# Binder design against a SET domain-containing protein from Bacteria

The target is a SET domain-containing protein from Bacteria.

Target sequence: MWIRFRNDREKHAIQKLGFEQYKRDKVESSALLLGKQYRKEIESGVLLDMDVHFVSQEIGYGAFSKEWIPQHFYIGEYGGLVRKNIREYFTPLNNYLMEYPVTDRLGGTFVIDAQEGNNARFINHSDQPNIKFFYAFVDGFYHAIFLTIREIVKGEELAYDYGANYWLLREPPEIIK

Starting binder: SEKFSDEEINEAIQEDIEAVKRLEKEFGKTPEEVKAILRIVLEKRKGRLNDEQIQIYEDVINQ

Backbone model:
Amino acid sequence: MWIRFRNDREKHAIQKLGFEQYKRDKVESSALLLGKQYRKEIESGVLLDMDVHFVSQEIGYGAFSKEWIPQHFYIGEYGGLVRKNIREYFTPLNNYLMEYPVTDRLGGTFVIDAQEGNNARFINHSDQPNIKFFYAFVDGFYHAIFLTIREIVKGEELAYDYGANYWLLREPPEIIK
Amino acid sequence: SEKFSDEEINEAIQEDIEAVKRLEKEFGKTPEEVKAILRIVLEKRKGRLNDEQIQIYEDVINQ
């Protein structure tokens, strides 16, 4: 799998939060179904071999297909360090964060920190996406997986709709004041 | 919101403190920056804490 943890104690603590959500029927049925369907790809670390290159100063890097890809194809998952979200106190230079959808018992939130993540971090936003992001749930862990929603031609840029959560992660740190 | 035992809450408190203290090693935060960040975290949690639990944070902040 492409998610990682700082140590076994943190891994088991986060897994426990996932199992608590499962026991309380708070894991979405789509995440359970996708976890069952793509368990092997998730566990083995399937990730599309992407062509990653610089696009522009405004965009940065982008991820491009090397081959024709059919619709409904498993691309891979957003890989990185699953950790507590203390983002308000980090430098705003980390652009490689994705929400990890658990909360602790005090309402603390979590992220997938892809600062040293996999190539899925280079996939850009589009209002005309060719892939879609989903959560899959496997053995107490969430995985942010990408599936194609149409055929993709060789050389086409991979893109998904980041959604509203992207903007929440980019709000000014007014609380620090 | 759901009620949790004192033991479960104390576990989450220690996880907050550890995560904030780690910023010193991982991102070069000073001890004073760590304390300031931990106070901001405490303010977000206060509505779910009793006085004893608040004191656990305060003891670290005021070291």

Every structure and every effect reported here was computed rather than measured, with each effect resting on how a structure prediction model scored the interface.

## Helix 1 beside L106, and the N-terminal loop

Round 1 made two substitutions in the starting binder, A12Y and I13L. With both in place, the binder may well bind the target less avidly than the starting design, which stayed the current lead. Both residues sit on the binder's helix 1. A12 had packed against the target's L106, while I13 came only marginally near it. Neither Y12 nor L13 could be placed reliably in the model, so their new contacts are unknown. Tyrosine is far bulkier than alanine and may have been hard to fit against L106, but the round does not separate it from I13L.

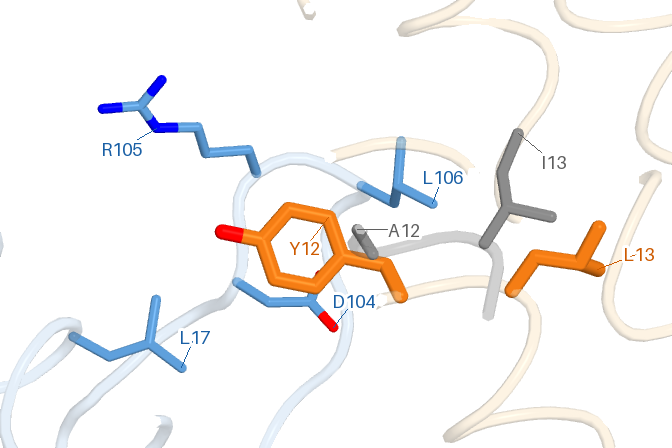
Close-up of A12Y and I13L near target residues L17, D104, R105 and L106, with the old side chains in gray, the new ones in orange and the target's residues in blue. Here and below, any dashes link polar atoms that lie close in one sampled model; some don't hold up in repeat predictions, and the text doesn't count them.

Round 2 tested a single substitution, E2F. When it was assessed, the binder was predicted to perform about like the current lead, and the substitution was not carried forward. E2 lies in the loop before helix 1, where it made only slight contact with the target's R24. F2 packed against that arginine more fully. The exchange gave up a negative charge beside a positive one and gained a broad aromatic surface, and the two effects may have roughly cancelled.

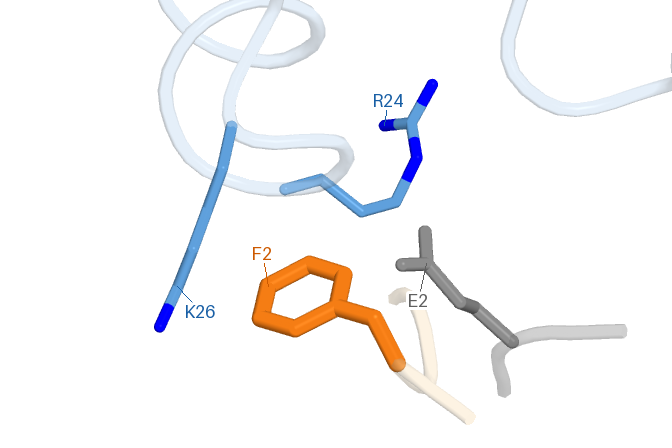
Close-up of E2F, with target residues R24 and K26.

## Helix 1 near K84, and helix 2 near Y89

Round 3 combined D16N and A19E, both on helix 1. The double variant is predicted to bind much less strongly than the current lead, which was kept. D16 had formed a salt bridge with the target's K84, despite having the like-charged D104 close by. A19 had only grazed K84 and I86. The model gave no dependable position for either new side chain. Asparagine carries no charge, so it could not have kept the salt bridge to K84, which may account for part of the drop. The share due to A19E remains unknown.

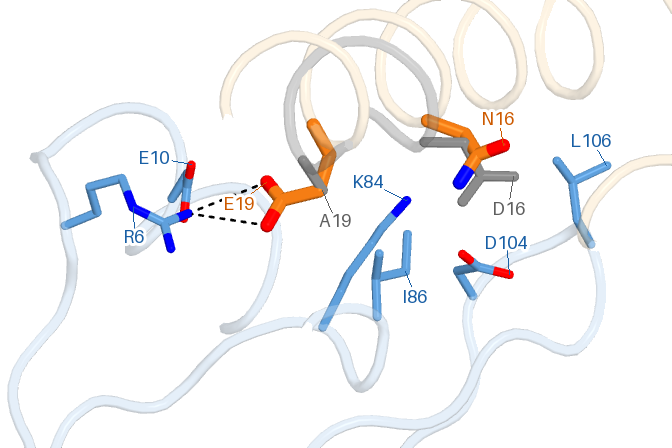
Close-up of D16N and A19E, with target residues R6, E10, K84, I86, D104 and L106.

Round 4 paired A19G on helix 1 with I40N on helix 2. For this variant, predicted affinity for the target was lower than that of the current lead, so neither substitution was retained. A19 again started with only slight contact to K84 and I86, whereas I40 packed against the target's Y89. Neither G19 nor N40 was modelled with confidence. A polar asparagine is a poorer partner than isoleucine for an aromatic ring, which may have contributed, though A19G was changed at the same time.

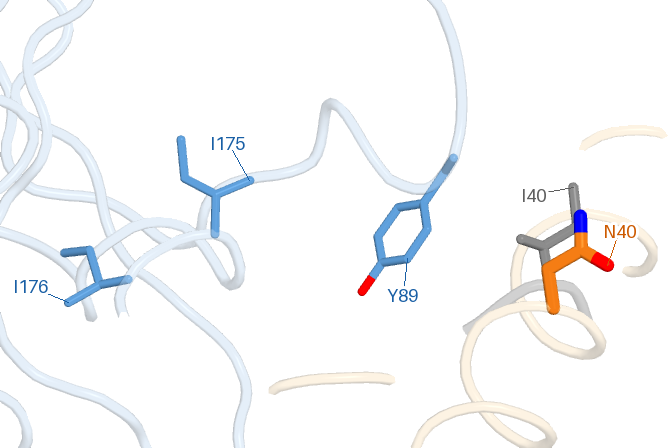
Close-up of I40N, with target residues Y89, I175 and I176.

## The loop and first turns of helix 1, around R105

Round 5 tested F4Y alone. By prediction, it rendered the binder stickier toward the target, and the variant became the current lead. Residue 4 sits in the N-terminal loop, where F4 had packed against the target's R105. Y4 did the same, keeping an aromatic ring beside the arginine while adding a polar hydroxyl group. Elsewhere, the binder's L23 lost its packing on the target's F90. The listed contacts therefore show no new interaction that would explain the gain.

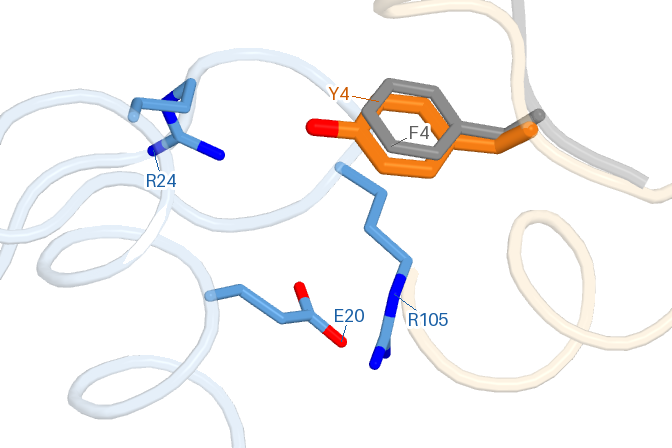
Close-up of F4Y, with target residues E20, R24 and R105.

Round 6 joined E2W in the N-terminal loop with R45F on helix 2. There was reason to expect that the pair made binding to the target much weaker, and the lead with Y4 stayed in place. E2 had packed against the target's R24. R45 had packed against L106 while lying close to K84, another positive charge. Neither W2 nor F45 settled into a trustworthy position. Removing R45 also removed a like-charge pairing, which might have been expected to help, so the contacts do not explain the size of the loss.

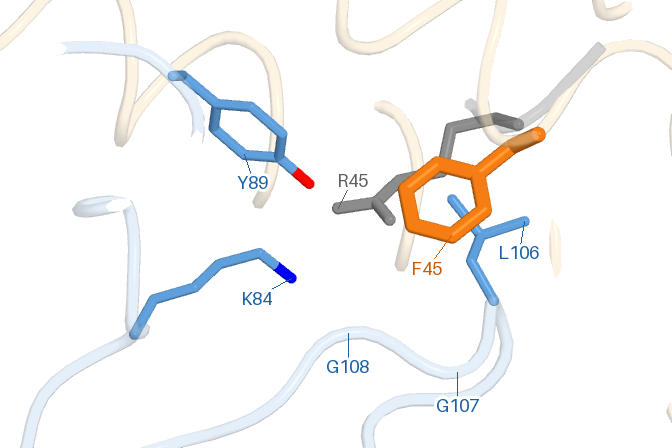
Close-up of R45F, with target residues K84, Y89, L106, G107 and G108.

Round 7 changed two acidic residues on helix 1, with E8A and E11D. With both, the binder may well bind the target about as before, and the current lead was left unchanged. E8 had packed on the target's R105 with the like-charged E20 nearby, and A8 still packed on R105. E11 had formed a salt bridge with R105, but D11 made only faint contact with K16, perhaps because aspartate is the shorter acid. Elsewhere, E2 lost its packing on R24 and Y4 its packing on R105. In return, E15 gained a salt bridge with R9, and A12 gained packing on D104 and a hydrogen bond from its backbone to K84.

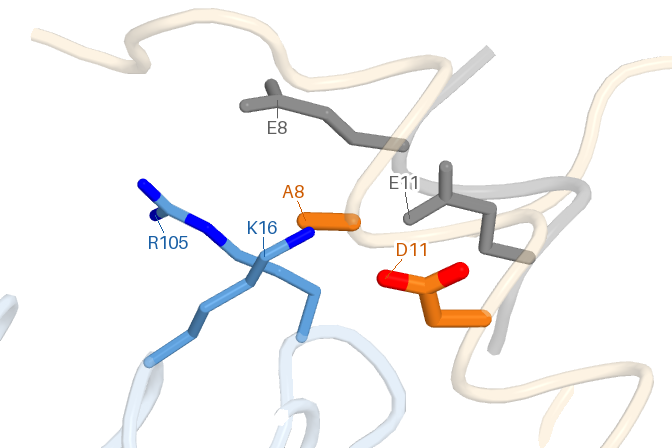
Close-up of E8A and E11D, with target residues K16 and R105.

## Position 12, facing D104, R105 and L106

Round 8 combined A12N on helix 1 with K29L in the loop that follows. On assessment, the binder was predicted to outperform the current lead by a wide margin, and both substitutions were carried forward. A12 had only packed on the target's L106. N12 kept that contact, packed on D104 as well, and hydrogen-bonded to D104 and to the backbone of R105. K29 had no steady partner, while L29 packed on F90. The polar amide of asparagine probably suited this site better than alanine's small methyl group, but the round does not divide the credit between the two substitutions. The contacts of E8 and E11 with R105 were lost.

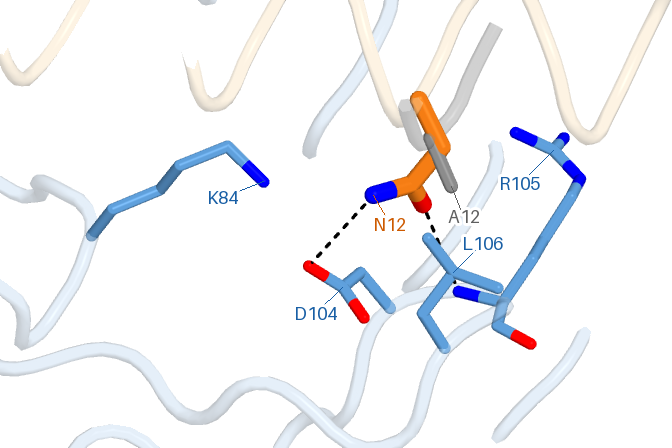
Close-up of A12N, with target residues K84, D104, R105 and L106.

Round 9 introduced N12D and R22Y, both on helix 1. The double variant is predicted to bind the target more strongly than the current lead, and it took over that place. D12 kept the hydrogen bond to the backbone of the target's R105 and added a salt bridge with R105 itself, though it now sat near the like-charged D104. R22 had paired with E10 and packed on R6, a like charge. Y22 still packed on R6 and formed a hydrogen bond with N7. The new opposite-charge pairing at R105 may have helped, but R22Y could have contributed as much. L29 lost its packing on F90.

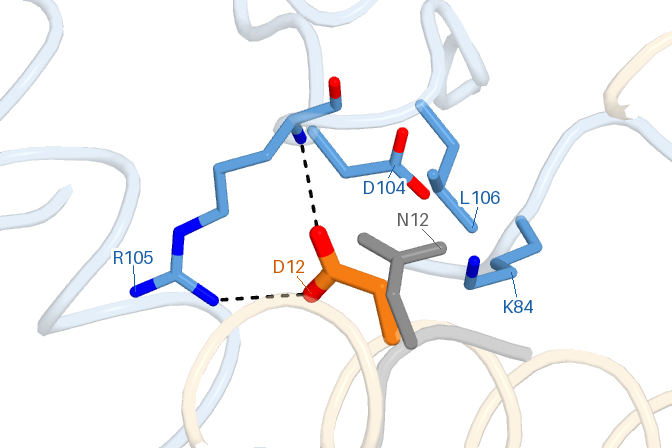
Close-up of N12D, with target residues K84, D104, R105 and L106.

Round 10 paired D12K on helix 1 with R45N on helix 2. For this variant, predicted target affinity was far lower than that of the current lead, which was retained. D12 had been held by its salt bridge and backbone hydrogen bond at R105, with packing on D104 and L106. R45 had packed on L106 and hydrogen-bonded to Y89. No reliable placement emerged for K12 or N45. A positively charged lysine could not reproduce the salt bridge with R105, a likely part of the loss, although R45N may also have mattered.

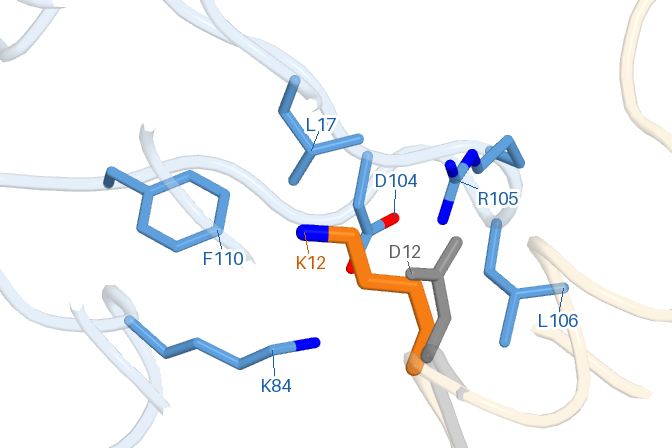
Close-up of D12K, with the variant laid onto the earlier design's pose and target residues L17, K84, D104, R105, L106 and F110.

## Contacts with R105, R6 and R9

Round 11 tested Y4M in the N-terminal loop together with L49K in the loop after helix 2. By prediction, the pair rendered the binder much less sticky toward the target, and the current lead stood. Y4 had packed on the target's R105, and L49 on its L106. The model was unsure where either replacement would sit. Placing a charged lysine where a leucine had met another leucine was probably unfavorable, but the effect of Y4M cannot be told apart from it.

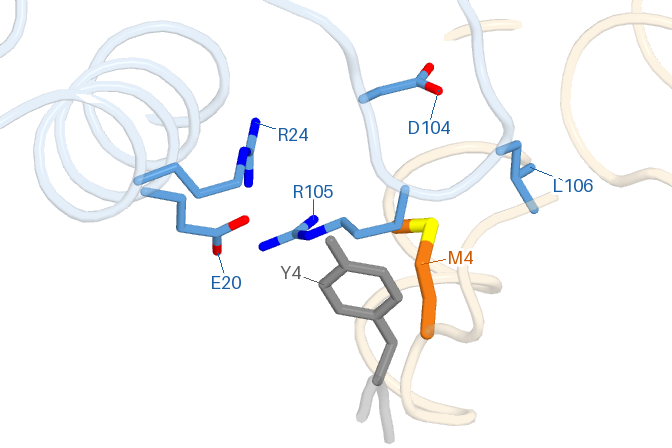
Close-up of Y4M, with the variant laid onto the earlier design's pose and target residues E20, R24, D104, R105 and L106.

Round 12 made one substitution, Y22R, restoring the starting residue at that position. There was reason to expect that it made binding to the target weaker, and Y22 stayed in the current lead. Y22 had packed on the target's R6 and hydrogen-bonded to N7. R22 packed on R6 too, and regained its salt bridge with E10, but it brought a second positive charge close to R6. That repulsion may have outweighed the salt bridge. Nearby, E15, E18 and A19 lost packing on A13, R9 and K84, while F27 and L29 gained packing on F90.

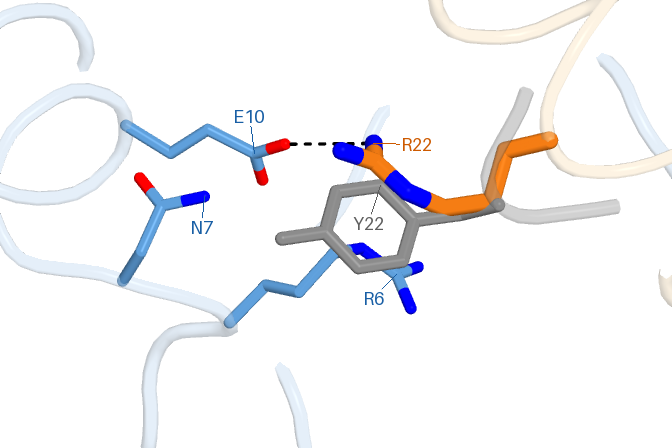
Close-up of Y22R, with target residues R6, N7 and E10.

Round 13 combined I9E and E15K on helix 1. With both, the binder may well bind the target far less avidly, so the current lead was kept. I9 had packed on the target's R105 and L106. E15 had formed a salt bridge with R9 and packed on A13, with the like-charged E10 close by. Neither E9 nor K15 was positioned with any certainty. Lysine at position 15 would set a positive charge against R9 in place of an attractive pair, a plausible source of loss, though I9E was not tested apart from it.

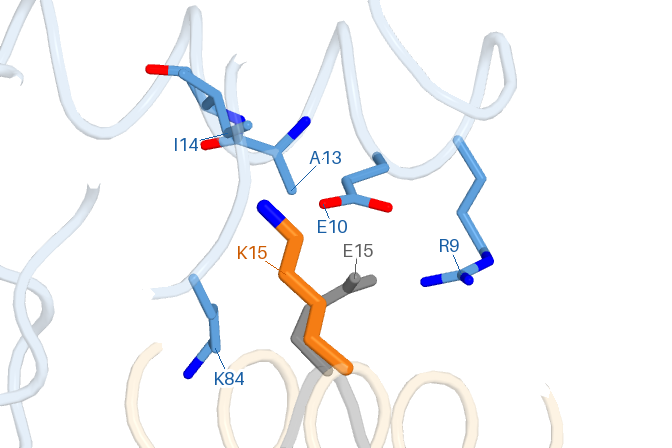
Close-up of E15K, with the variant laid onto the earlier design's pose and target residues R9, E10, A13, I14 and K84.

## From K84 across to F90

Round 14 paired D16E with L23F, both on helix 1. When they were assessed, the binder was predicted to fall far short of the current lead, and neither was adopted. D16 had held its salt bridge with the target's K84, whereas E16 only brushed K84 and L106. L23 had packed on I86, R87 and F90, but F23 kept only I86. The longer glutamate evidently did not preserve the salt bridge in the model, which may explain some of the loss. New contacts, including a salt bridge between K44 and E88, did not make up for it.

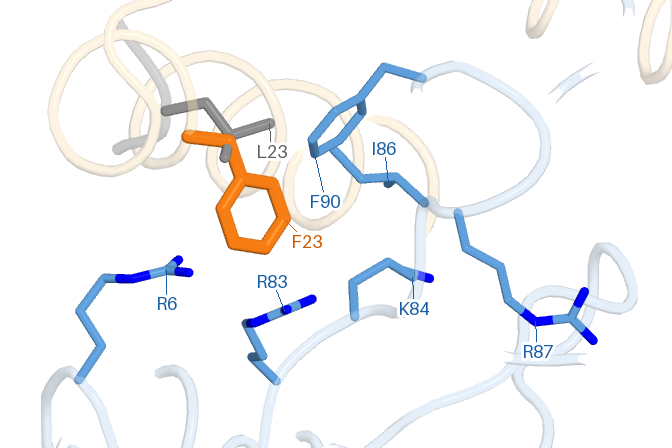
Close-up of L23F, with target residues R6, R83, K84, I86, R87 and F90.

Round 15 tested D12S with Y22L. The double variant is predicted to bind much less strongly than the current lead, which remained in place. S12 kept its packing on the target's L106 but lost the salt bridge with R105 and the hydrogen bond to that residue's backbone. L22 still packed on R6 without the hydrogen bond to N7. Loss of the charge at position 12 is a reasonable partial explanation, but Y22L changed alongside it. E15 also lost its salt bridge with R9.

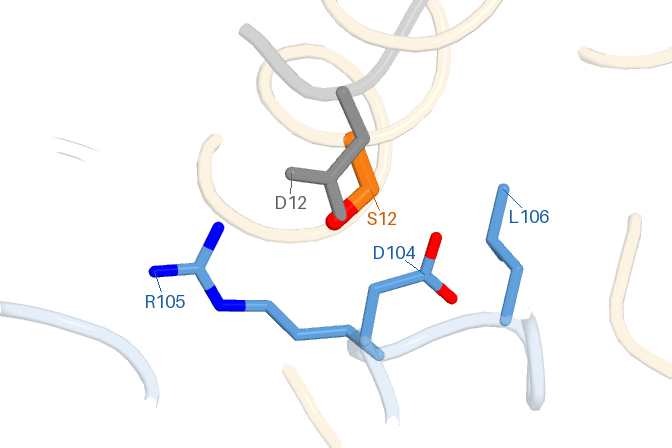
Close-up of D12S, with target residues D104, R105 and L106.

Round 16 placed tyrosines at two sites, F27Y at the end of helix 1 and R45Y on helix 2. For this variant, predicted affinity was far lower than that of the current lead, and both were dropped. F27 had packed on the target's R87, while Y27 packed on F90 instead. Y45 still packed on L106 but lost the hydrogen bond that R45 had made with Y89. That loss may have mattered, even though the like charge near K84 had gone too. The two substitutions were not separated.

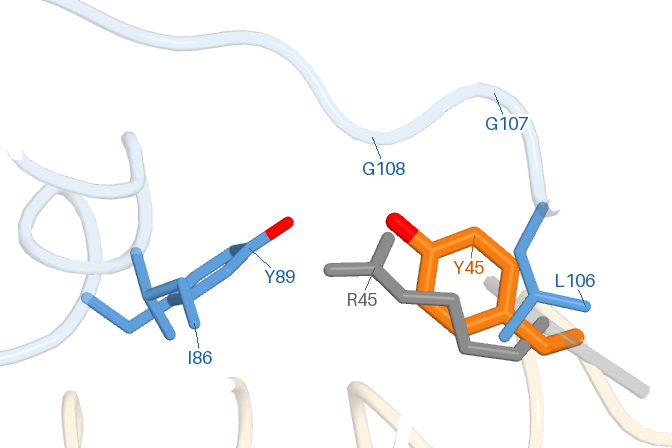
Close-up of R45Y, with target residues I86, Y89, L106, G107 and G108.

Round 17 combined Y4Q in the N-terminal loop with I37V on helix 2. By prediction, the pair rendered the binder less sticky toward the target, and the lead was not replaced. Q4 had no lasting contact where Y4 had packed on the target's R105. V37 still packed on F90, as I37 had. Without an aromatic ring, glutamine may have been a weaker partner for the arginine, though I37V could also have cost something. E11 lost its salt bridge with R105 as well.

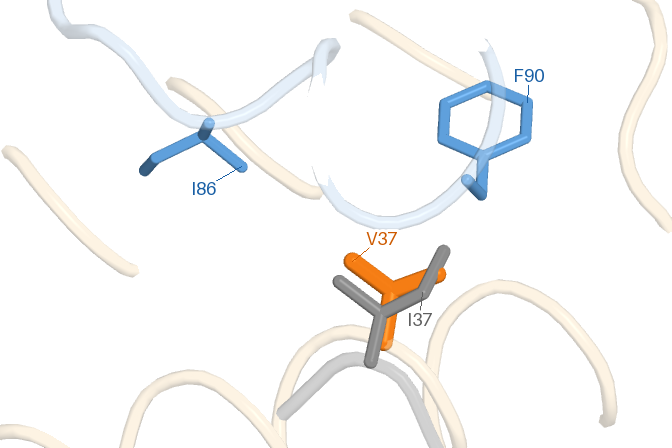
Close-up of I37V, with target residues I86 and F90.

Round 18 tested E26I alone, on helix 1. There was reason to expect that it made binding to the target much weaker, and E26 was kept. E26 had come only loosely near the target's R6 and R87, and I26 had no stable contact at all. Glutamate's negative charge may have suited these two arginines even at a distance. Y22 also lost its hydrogen bond with N7, and E15 and E18 lost packing on A13 and R9, while A19 and V20 gained packing on I86.

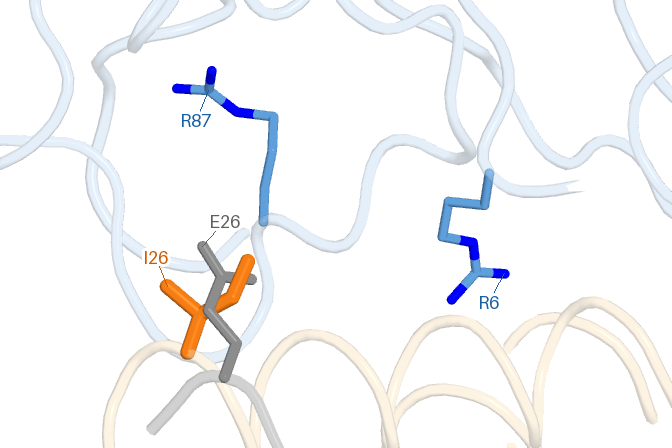
Close-up of E26I, with target residues R6 and R87.

## The final design

The best design overall was the one from round 9. It differs from the starting binder by F4Y, A12D, R22Y and K29L, and its predicted binding is far stronger than that of the starting binder.

Final binder: SEKYSDEEINEDIQEDIEAVKYLEKEFGLTPEEVKAILRIVLEKRKGRLNDEQIQIYEDVINQ

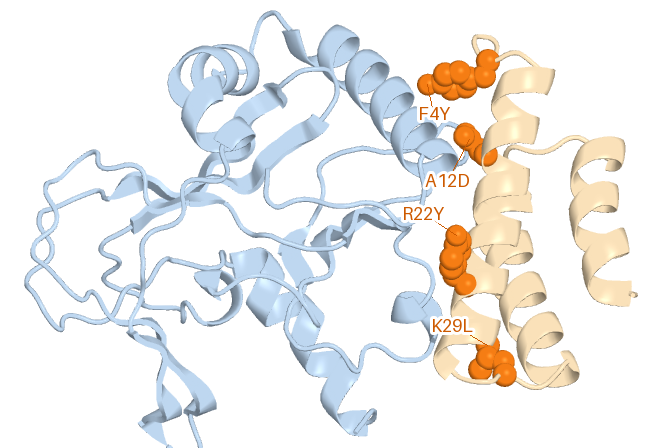
The whole final complex, with the target in pale blue, the binder in pale orange and the side chains that differ from the start shown as orange spheres.

## What this target wants from a binder

The predictions favor a helix 1 whose acidic residues meet the target's basic ones. Position 12 carries much of the interface beside R105: aspartate was in the best design, asparagine in the lead before it, and tyrosine, lysine and serine all appeared in weaker pairs. Aspartate at 16 is worth keeping opposite K84, since both asparagine and glutamate accompanied large predicted losses. Glutamate at 15 faces R9, and glutamate at 26, tested alone, was strongly favored over isoleucine near R6 and R87.

Tyrosine was preferred in single tests at position 4, over phenylalanine, and at position 22, over arginine. Hydrophobic side chains suit positions 9, 23, 40 and 49, which pack around L106, I86, Y89 and F90, although their replacements were always tested in pairs. Arginine at 45 also looks worth keeping, as three different replacements all came in much weaker pairs. Position 2 seems more tolerant, and the value of leucine at 29 was never isolated.

The main things to avoid are added positive charge facing R6, R9 or R105, and polar or charged residues in place of the hydrophobic contacts.